Q: A single aspartate, midway along a helix, is the busiest point of this site: several residues of the binder reach for it at once. The target is a stress response regulator, a Gls24 homolog from Levilactobacillus, and the chain shown may be one domain of it. The binder is a nanobody. Here are both chains, each numbered sequentially from its first residue.
Target: MLFDDAVLEKIAGKAAMNVPGVLALQGNLIENLSDRLTDGEQPQIGVSVDANQERQTVALELTALLAYGKRAEAIFDQLVDQITRDVKTMTGFQITQIKLRVKDLLTKEEWAQAEAKRAGKKPKKES
Starting binder: QVQLVESGGGLVQAEGSLRLSCLVSGDTPNIIYMGWYRQAPGKQREFVARILSDGTTSYADSVRGRFTISKDNSKKTLYLQMGSLQPEDTAVYYCRLSNSDSYWGQGTQVTVSS

In silico complex, binder last:
């Protein structure tokens, strides 16, 4: 049975979002935080896979925004455990490599502001 | 069956050095990473150091610059070179191997006297 890269990316991405301390994968919030546009490329999902259908193996790179104050190393351990479990359970594929690119660490306040911009709300200065 | 056996622990004076070893036996395809963790009495187990399959390393802030993780693939052995040891480094040190499954060793005691 063959699984398209997009299926593997979706499973890994949803698994990553279940890990406490992962706020977002890159491409979900980059425009809100950096006010940048990416032309002709597709880095917006924040999960990149390199799959071998014959061997049923996959290598992954994730790009994520993490919560400030959480231990990034503990988040990484949980990411590996969750992603390998879900990919193996749903597809039978084995993970050969996981890399985590930490794009930023956001405080609770920074994350709230990013969410407000994504929702189209106008932040107000308040005293 | 995959087994991890730590060795090289012991009693050492503050500012001393130790080298921990973790011998891997069994078939270990598709290693994602190997690492060292430690648990002091009454505390939760904490991350110390990690080495990815491509050789990329990471360290806890408390050990950065003092500890060095390395591996020798031909000997199937993971190392932790620990320098400038302090009493706060006293703990049981565990080796971990992660592929599609997660494996732990039984641990080796490191005691740093002042």
């Amino acid at each position: 049975m063959l699984f398209d890269d997009a299926v593997l990316e979706k499973i890994a991405g949803k698994a990553a979002m279940n890990v406490p301390g992962v706020l977002a994968l890159q491409g979900n919030l980059i425009e809100n935080l950096s006010d940048r546009l990416t032309d002709g490329e597709q880095p917006q999902i924040g999960v990149s896979v390199d799959a071998n259908q014959e061997r049923q193996t996959v290598a992954l790179e994730l790009t994520a925004l993490l919560a400030y104050g959480k231990r990034a190393e503990a988040i990484f351990d949980q990411l590996v455990d969750q992603i390998t479990r879900d990919v193996k359970t749903m597809t039978g594929f084995q993970i050969t490599q996981i890399k985590l690119r930490v794009k930023d660490l956001l405080t609770k306040e920074e994350w709230a502001q990013a969410e407000a911009k994504r929702a189209g709300k106008k932040p107000k200065k308040e005293s | 069956q995959v087994q991890l056996v730590e060795s090289g622990g012991g009693l050492v004076q503050a500012e001393g050095s130790l080298r921990l070893s973790c011998l891997v036996s069994g078939d270990t395809p598709n290693i994602i990473y190997m690492g060292w963790y430690r648990q002091a009495p009454g505390k939760q187990r904490e991350f110390v150091a990690r080495i990815l399959s491509d050789g990329t390393t990471s360290y806890a802030d408390s050990v950065r610059g003092r500890f060095t993780i390395s591996k020798d693939n031909s000997k199937k052995t993971l190392y932790l070179q620990m320098g400038s040891l302090q009493p706060e480094d006293t703990a049981v040190y565990y080796c971990r191997l992660s592929n599609s499954d997660s494996y732990w060793g039984q641990g080796t005691q490191v005691t740093v006297s002042s």
Which aspartate is it, and what surrounds it?

A: It is the target's D77. In the starting model, the binder's R50 forms a salt bridge with it, Y33 and Y37 hydrogen-bond to it, and R96 pairs with both D77 and D81. Around this acidic patch the target offers greasy surface, with F76 and V80 on the helix, I95 in a loop and I98 on a strand. Two target lysines, K88 and K99, lie toward the edges. All of this is modelled: the structures, and every verdict on whether a mutation helps, hurts or does nothing, come from computation, not from the bench. Whether any of these designs really binds is unknown.

Q: Round one starts at the K99 edge. T56, in CDR2, has no steady contact with the target. What happens to binding of the target when the binder carries T56E?

A: Binding probably improves, so T56E joins the working design. In the model, E56 forms a salt bridge with the target's K99, a lysine that the binder's D54 already engages. The likely reason is charge: an acid placed near a base, where a neutral threonine did little.

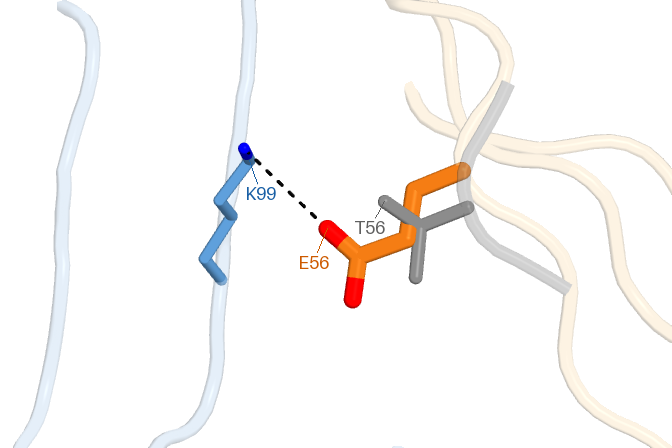
Close-up of T56E near the target's K99, with the old side chain in gray, the new one in orange and the target in blue. In every panel, a dashed line is a polar contact in that particular model; the discussion ignores those that don't recur across predictions.

Q: Next is R50P, also in CDR2. R50 bridges to D77, hydrogen-bonds to the backbone of E73 and packs against F76. Were the binder to carry the proline, how would it fare against the target relative to the working design?

A: Likely far worse, and R50 stays. The model offers no trustworthy placement for this variant, so there are no new contacts to read. Proline has no charge to offer D77, which probably accounts for at least part of the loss.

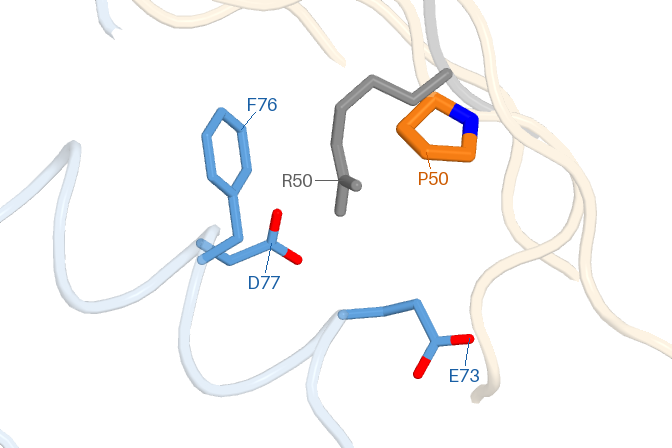
Close-up of R50P, laid onto the earlier design's pose, with the target's E73, F76 and D77.

Q: Now CDR1. Y33 rests on F76 and V80 and hydrogen-bonds to D77. Is Y33V tolerated without loss of affinity?

A: Probably not: predicted affinity drops, and the working design keeps Y33. V33 makes only slight contact with V80. Elsewhere the binder's R96 packs against D77, and S100 packs against K88 and hydrogen-bonds to it, but these gains don't make up the difference. Valine is likely too small to cover the greasy surface that the tyrosine ring covers, and it cannot hydrogen-bond to D77.

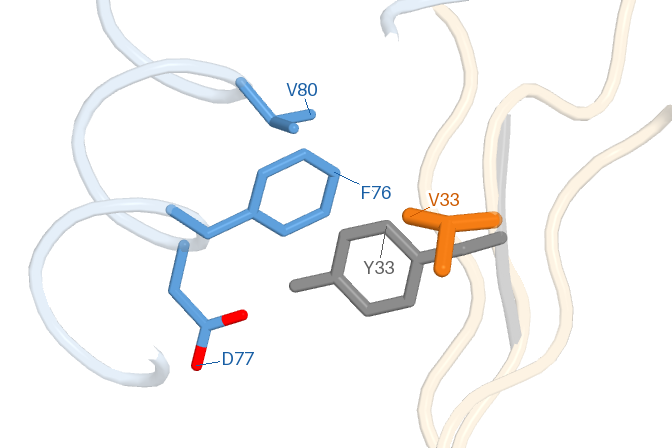
Close-up of Y33V with the target's F76, D77 and V80.

Q: S53 in CDR2 only brushes the target's T96 and Q97. What happens to binding of the target when the binder carries S53H?

A: Binding probably deteriorates, so S53 stays. H53 touches T96 just as lightly and no longer reaches Q97. So small a change in contacts doesn't really explain the result. The larger side chain may simply fit poorly here, but that is a guess.

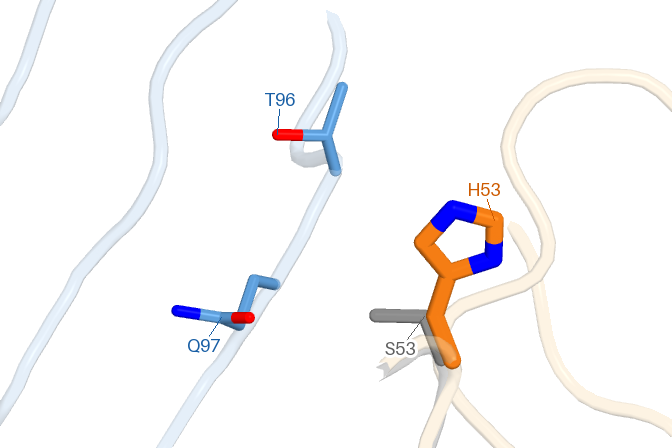
Close-up of S53H with the target's T96 and Q97.

Q: Back to position 56, where the working design has E56 bridged to K99. Were the binder to carry E56G, how would it fare against the target relative to that design?

A: Likely far worse, so E56 is kept. The model gives no dependable pose. Glycine has no side chain with which to hold K99, but the lost salt bridge is probably not the whole story, since the starting design managed a pose with an uncharged threonine here. Glycine's extra flexibility in the loop may add to the harm.

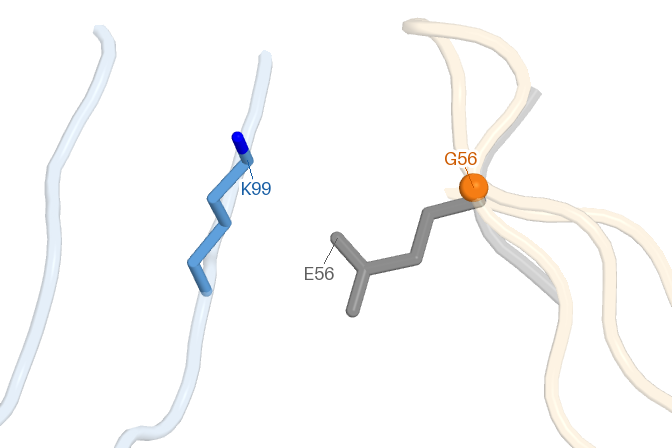
Close-up of E56G with the target's K99.

Q: I32 in CDR1 is buried against V80, I95 and I98. Is I32L, a swap of one greasy residue for another, tolerated without loss of affinity?

A: Probably not; some affinity is predicted to be lost, and I32 remains. L32 leans on I95, T96 and Q97 instead, giving up V80 and I98. The binder's N30 now packs against Q94 and R96 against D77, without rescuing the design. Leucine matches isoleucine in size and greasiness but not in shape, so the pocket seems to care about the shape as well.

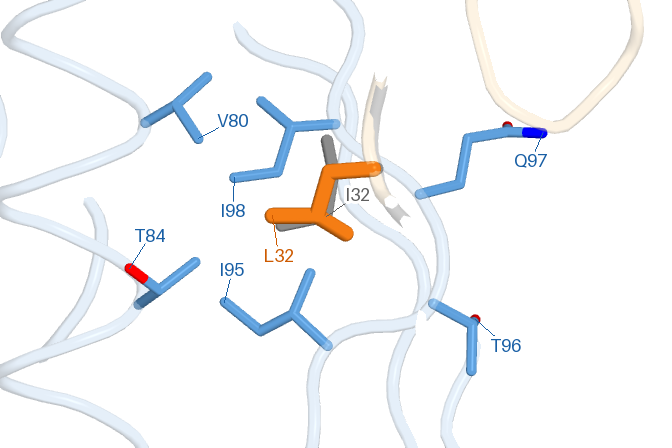
Close-up of I32L with the target's V80, T84, I95, T96, Q97 and I98.

Q: In CDR3, S102 sits at the margin, just grazing D81. What happens to binding of the target when the binder carries S102N?

A: Binding probably stays level, and the working design is left as it was. N102 does gain a hydrogen bond to D81. The contacts don't show why that brings no predicted benefit; a neutral partner for an acid at the margin may simply be worth little.

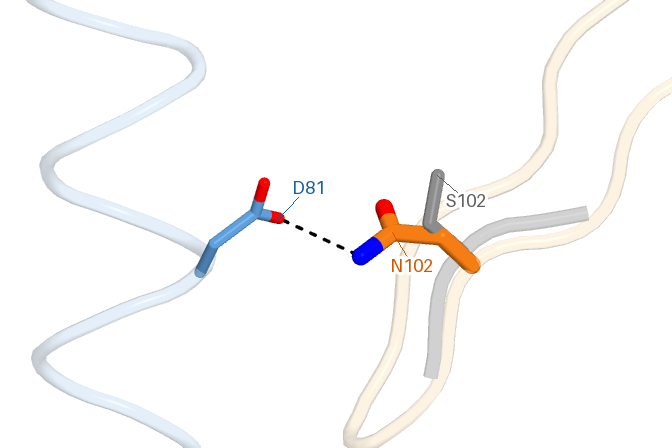
Close-up of S102N with the target's D81.

Q: R50 again, with the same bridge to D77, hydrogen bond to the backbone of E73 and packing on F76. Were the binder to carry R50G, how would it fare against the target relative to the working design?

A: Likely far worse, and R50 stays once more. As with the proline, no believable pose emerges. Glycine and proline differ greatly in backbone freedom, yet both remove the arginine's charge and reach, so that shared loss is the simplest explanation.

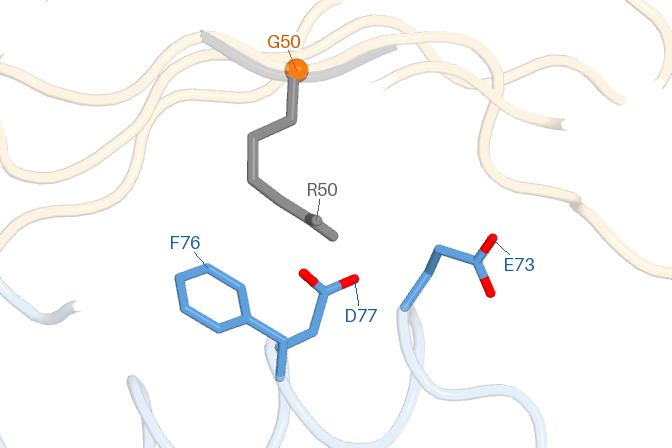
Close-up of R50G, laid onto the earlier design's pose, with the target's E73, F76 and D77.

Q: S98, also in CDR3, makes only faint contact with V80 and D81. Is S98K tolerated without loss of affinity?

A: Probably yes, and predicted affinity even improves, so S98K is carried forward. K98 forms a salt bridge with D81, hydrogen-bonds to T84 and lays its chain along V80 and T84. A hydrogen bond between the binder's N30 and the target's Q94 disappears, apparently a price worth paying. A long, positively charged side chain suits a spot that combines an acid with a greasy neighbor.

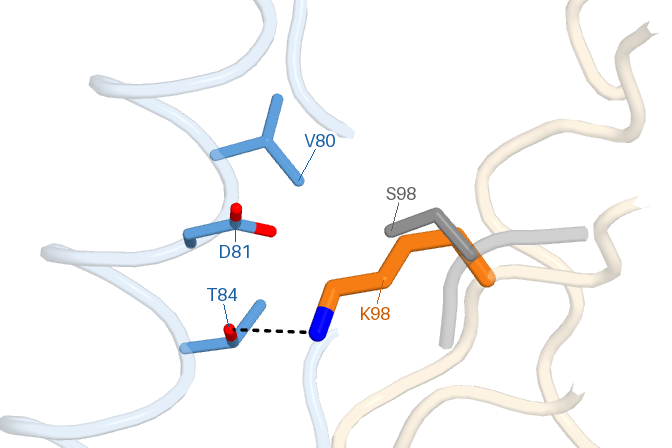
Close-up of S98K with the target's V80, D81 and T84.

Q: D101, further along CDR3, forms a salt bridge with the target's K88. What happens to binding of the target when the binder carries D101K?

A: Binding probably deteriorates badly, and D101 is retained. The model finds no reliable placement. The mutation turns an attraction into a repulsion, lysine facing lysine, which is the likely cause.

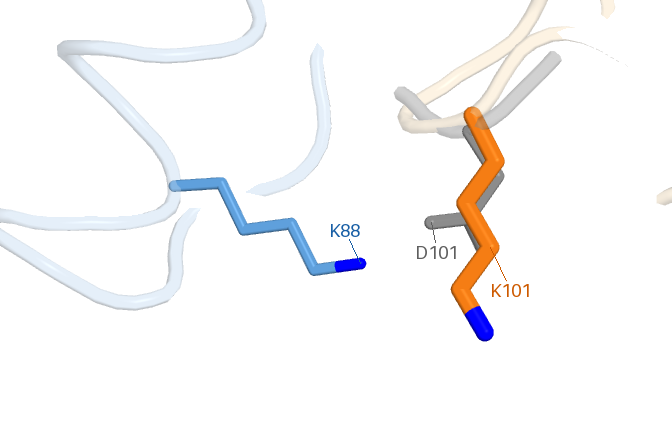
Close-up of D101K, laid onto the earlier design's pose, with the target's K88.

Q: I32 now packs against V80 and I95. Were the binder to carry I32K, how would it fare against the target relative to the working design?

A: Likely far worse, so the isoleucine stays. No credible pose comes out. A charged lysine is probably costly to bury among greasy residues, a harsher change than the leucine tried earlier.

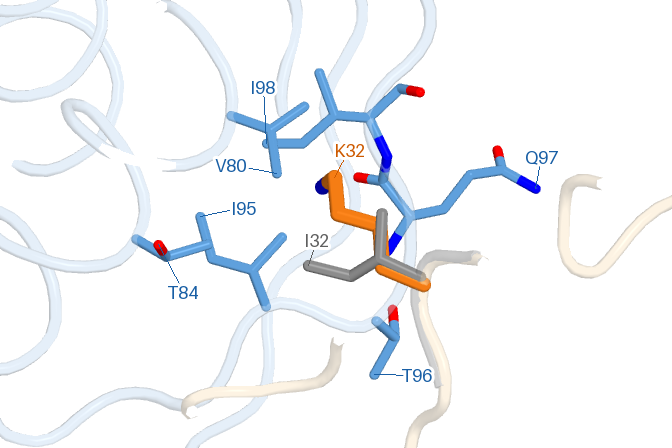
Close-up of I32K, laid onto the earlier design's pose, with the target's V80, T84, I95, T96, Q97 and I98.

Q: This round pairs two mutations, Y33F and S100N. Y33 packs on F76 and V80 and hydrogen-bonds to D77. S100, in CDR3, packs on Q94 and hydrogen-bonds to it and to the backbone of I95. Is the pair tolerated without loss of affinity?

A: Probably yes, with a predicted gain, and both mutations enter the working design. F33 keeps the packing on F76 and V80 but gives up the hydrogen bond to D77. N100 keeps both of the serine's hydrogen bonds and adds packing on I95. Elsewhere, the binder's R96 gains a salt bridge with D77, and its D61 no longer sits close to the like-charged E73. The larger asparagine may explain the added packing, but the two mutations were never separated, so neither can claim the gain.

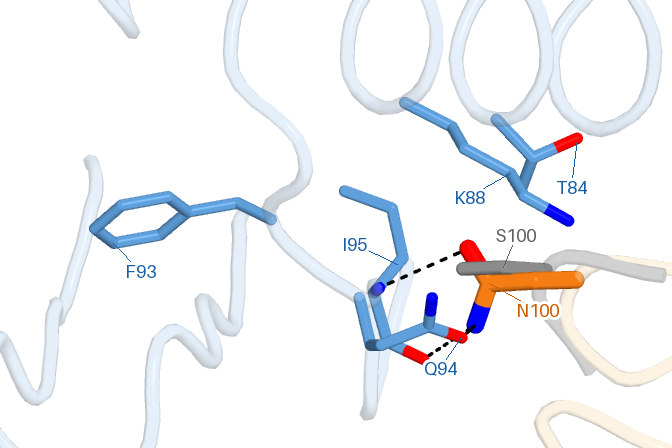
Close-up of S100N with the target's T84, K88, F93, Q94 and I95.

Q: F33 now rests on F76 and V80. What happens to binding of the target when the binder carries F33W?

A: Binding probably deteriorates sharply, and F33 stays. The model yields no pose to trust. Tryptophan is aromatic too, so its greater bulk is the likely problem.

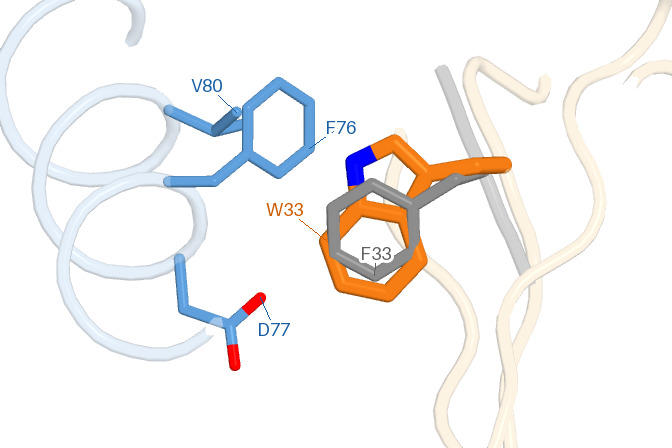
Close-up of F33W, laid onto the earlier design's pose, with the target's F76, D77 and V80.

Q: L52 in CDR2 packs on F76. Were the binder to carry L52P, how would it fare against the target relative to the working design?

A: Likely worse, so L52 is kept. P52 has no steady contact with the target. D54 gains a hydrogen bond to Q97, but the salt bridge between E56 and K99 goes. Proline is smaller and more rigid than leucine, which probably costs the cover over F76 and may disturb the loop nearby.

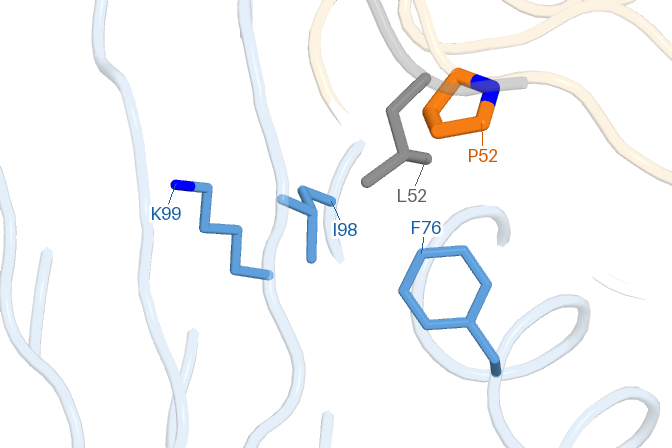
Close-up of L52P with the target's F76, I98 and K99.

Q: Another pair: S53Q with D101W. S53 grazes T96 and Q97, and D101 now only grazes K88. Is this pair tolerated without loss of affinity?

A: Probably not; a large loss is predicted, and the working design stands. Neither new side chain can be placed with confidence. Both are bulkier than what they replace, and the tryptophan also removes a negative charge near K88, but the pair doesn't show which mutation does the damage.

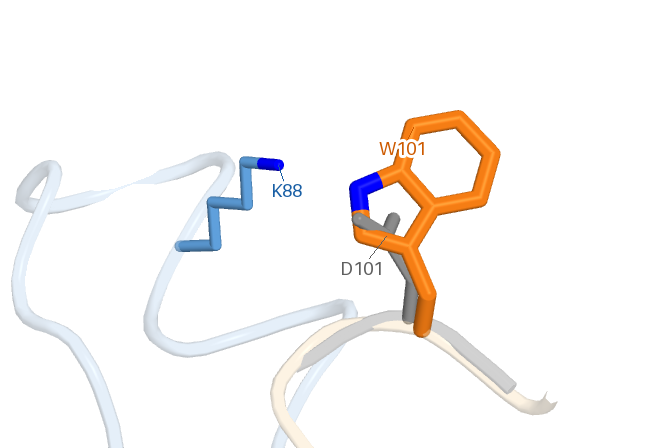
Close-up of D101W, laid onto the earlier design's pose, with the target's K88.

Q: Which design comes out on top, then?

A: The one carrying T56E, S98K, Y33F and S100N. It is predicted to be far better than the starting binder, though its modelled interface earns only moderate confidence.
Final binder: QVQLVESGGGLVQAEGSLRLSCLVSGDTPNIIFMGWYRQAPGKQREFVARILSDGETSYADSVRGRFTISKDNSKKTLYLQMGSLQPEDTAVYYCRLKNNDSYWGQGTQVTVSS

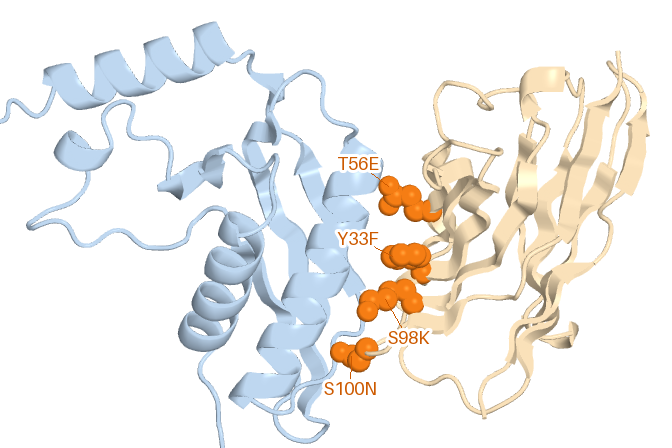
The whole final complex, with the target in pale blue, the binder in pale orange and the side chains that differ from the start as orange spheres.

Q: What does this target want from a binder?

A: The predictions favor a greasy center ringed by well-matched charges. At the acidic helix, keep an arginine at 50 for D77 and the backbone of E73; neither proline nor glycine replaces it. A lysine at 98 suits D81, T84 and V80.

For the greasy surface, position 32 wants isoleucine: leucine is predicted to be worse and lysine much worse. Position 33 wants a flat ring of moderate size. Valine appears too small and tryptophan too large, while phenylalanine does well, though only in company with S100N. Position 52 wants leucine over F76, not proline.

Near the target's lysines, use acids. Glutamate at 56 suits K99, where glycine fares very badly. Aspartate at 101 is the safe choice by K88; lysine there is strongly disfavored, and tryptophan looks risky, though it was tried only alongside S53Q. At 100, asparagine is promising for Q94 and I95, with the same doubt about shared credit.

At the margins, expect less. Serine at 53 is best left alone, since histidine is predicted to hurt and glutamine appears only in a failing pair. At 102, asparagine adds a hydrogen bond but no predicted gain, a reminder that an extra contact is not always a better binder.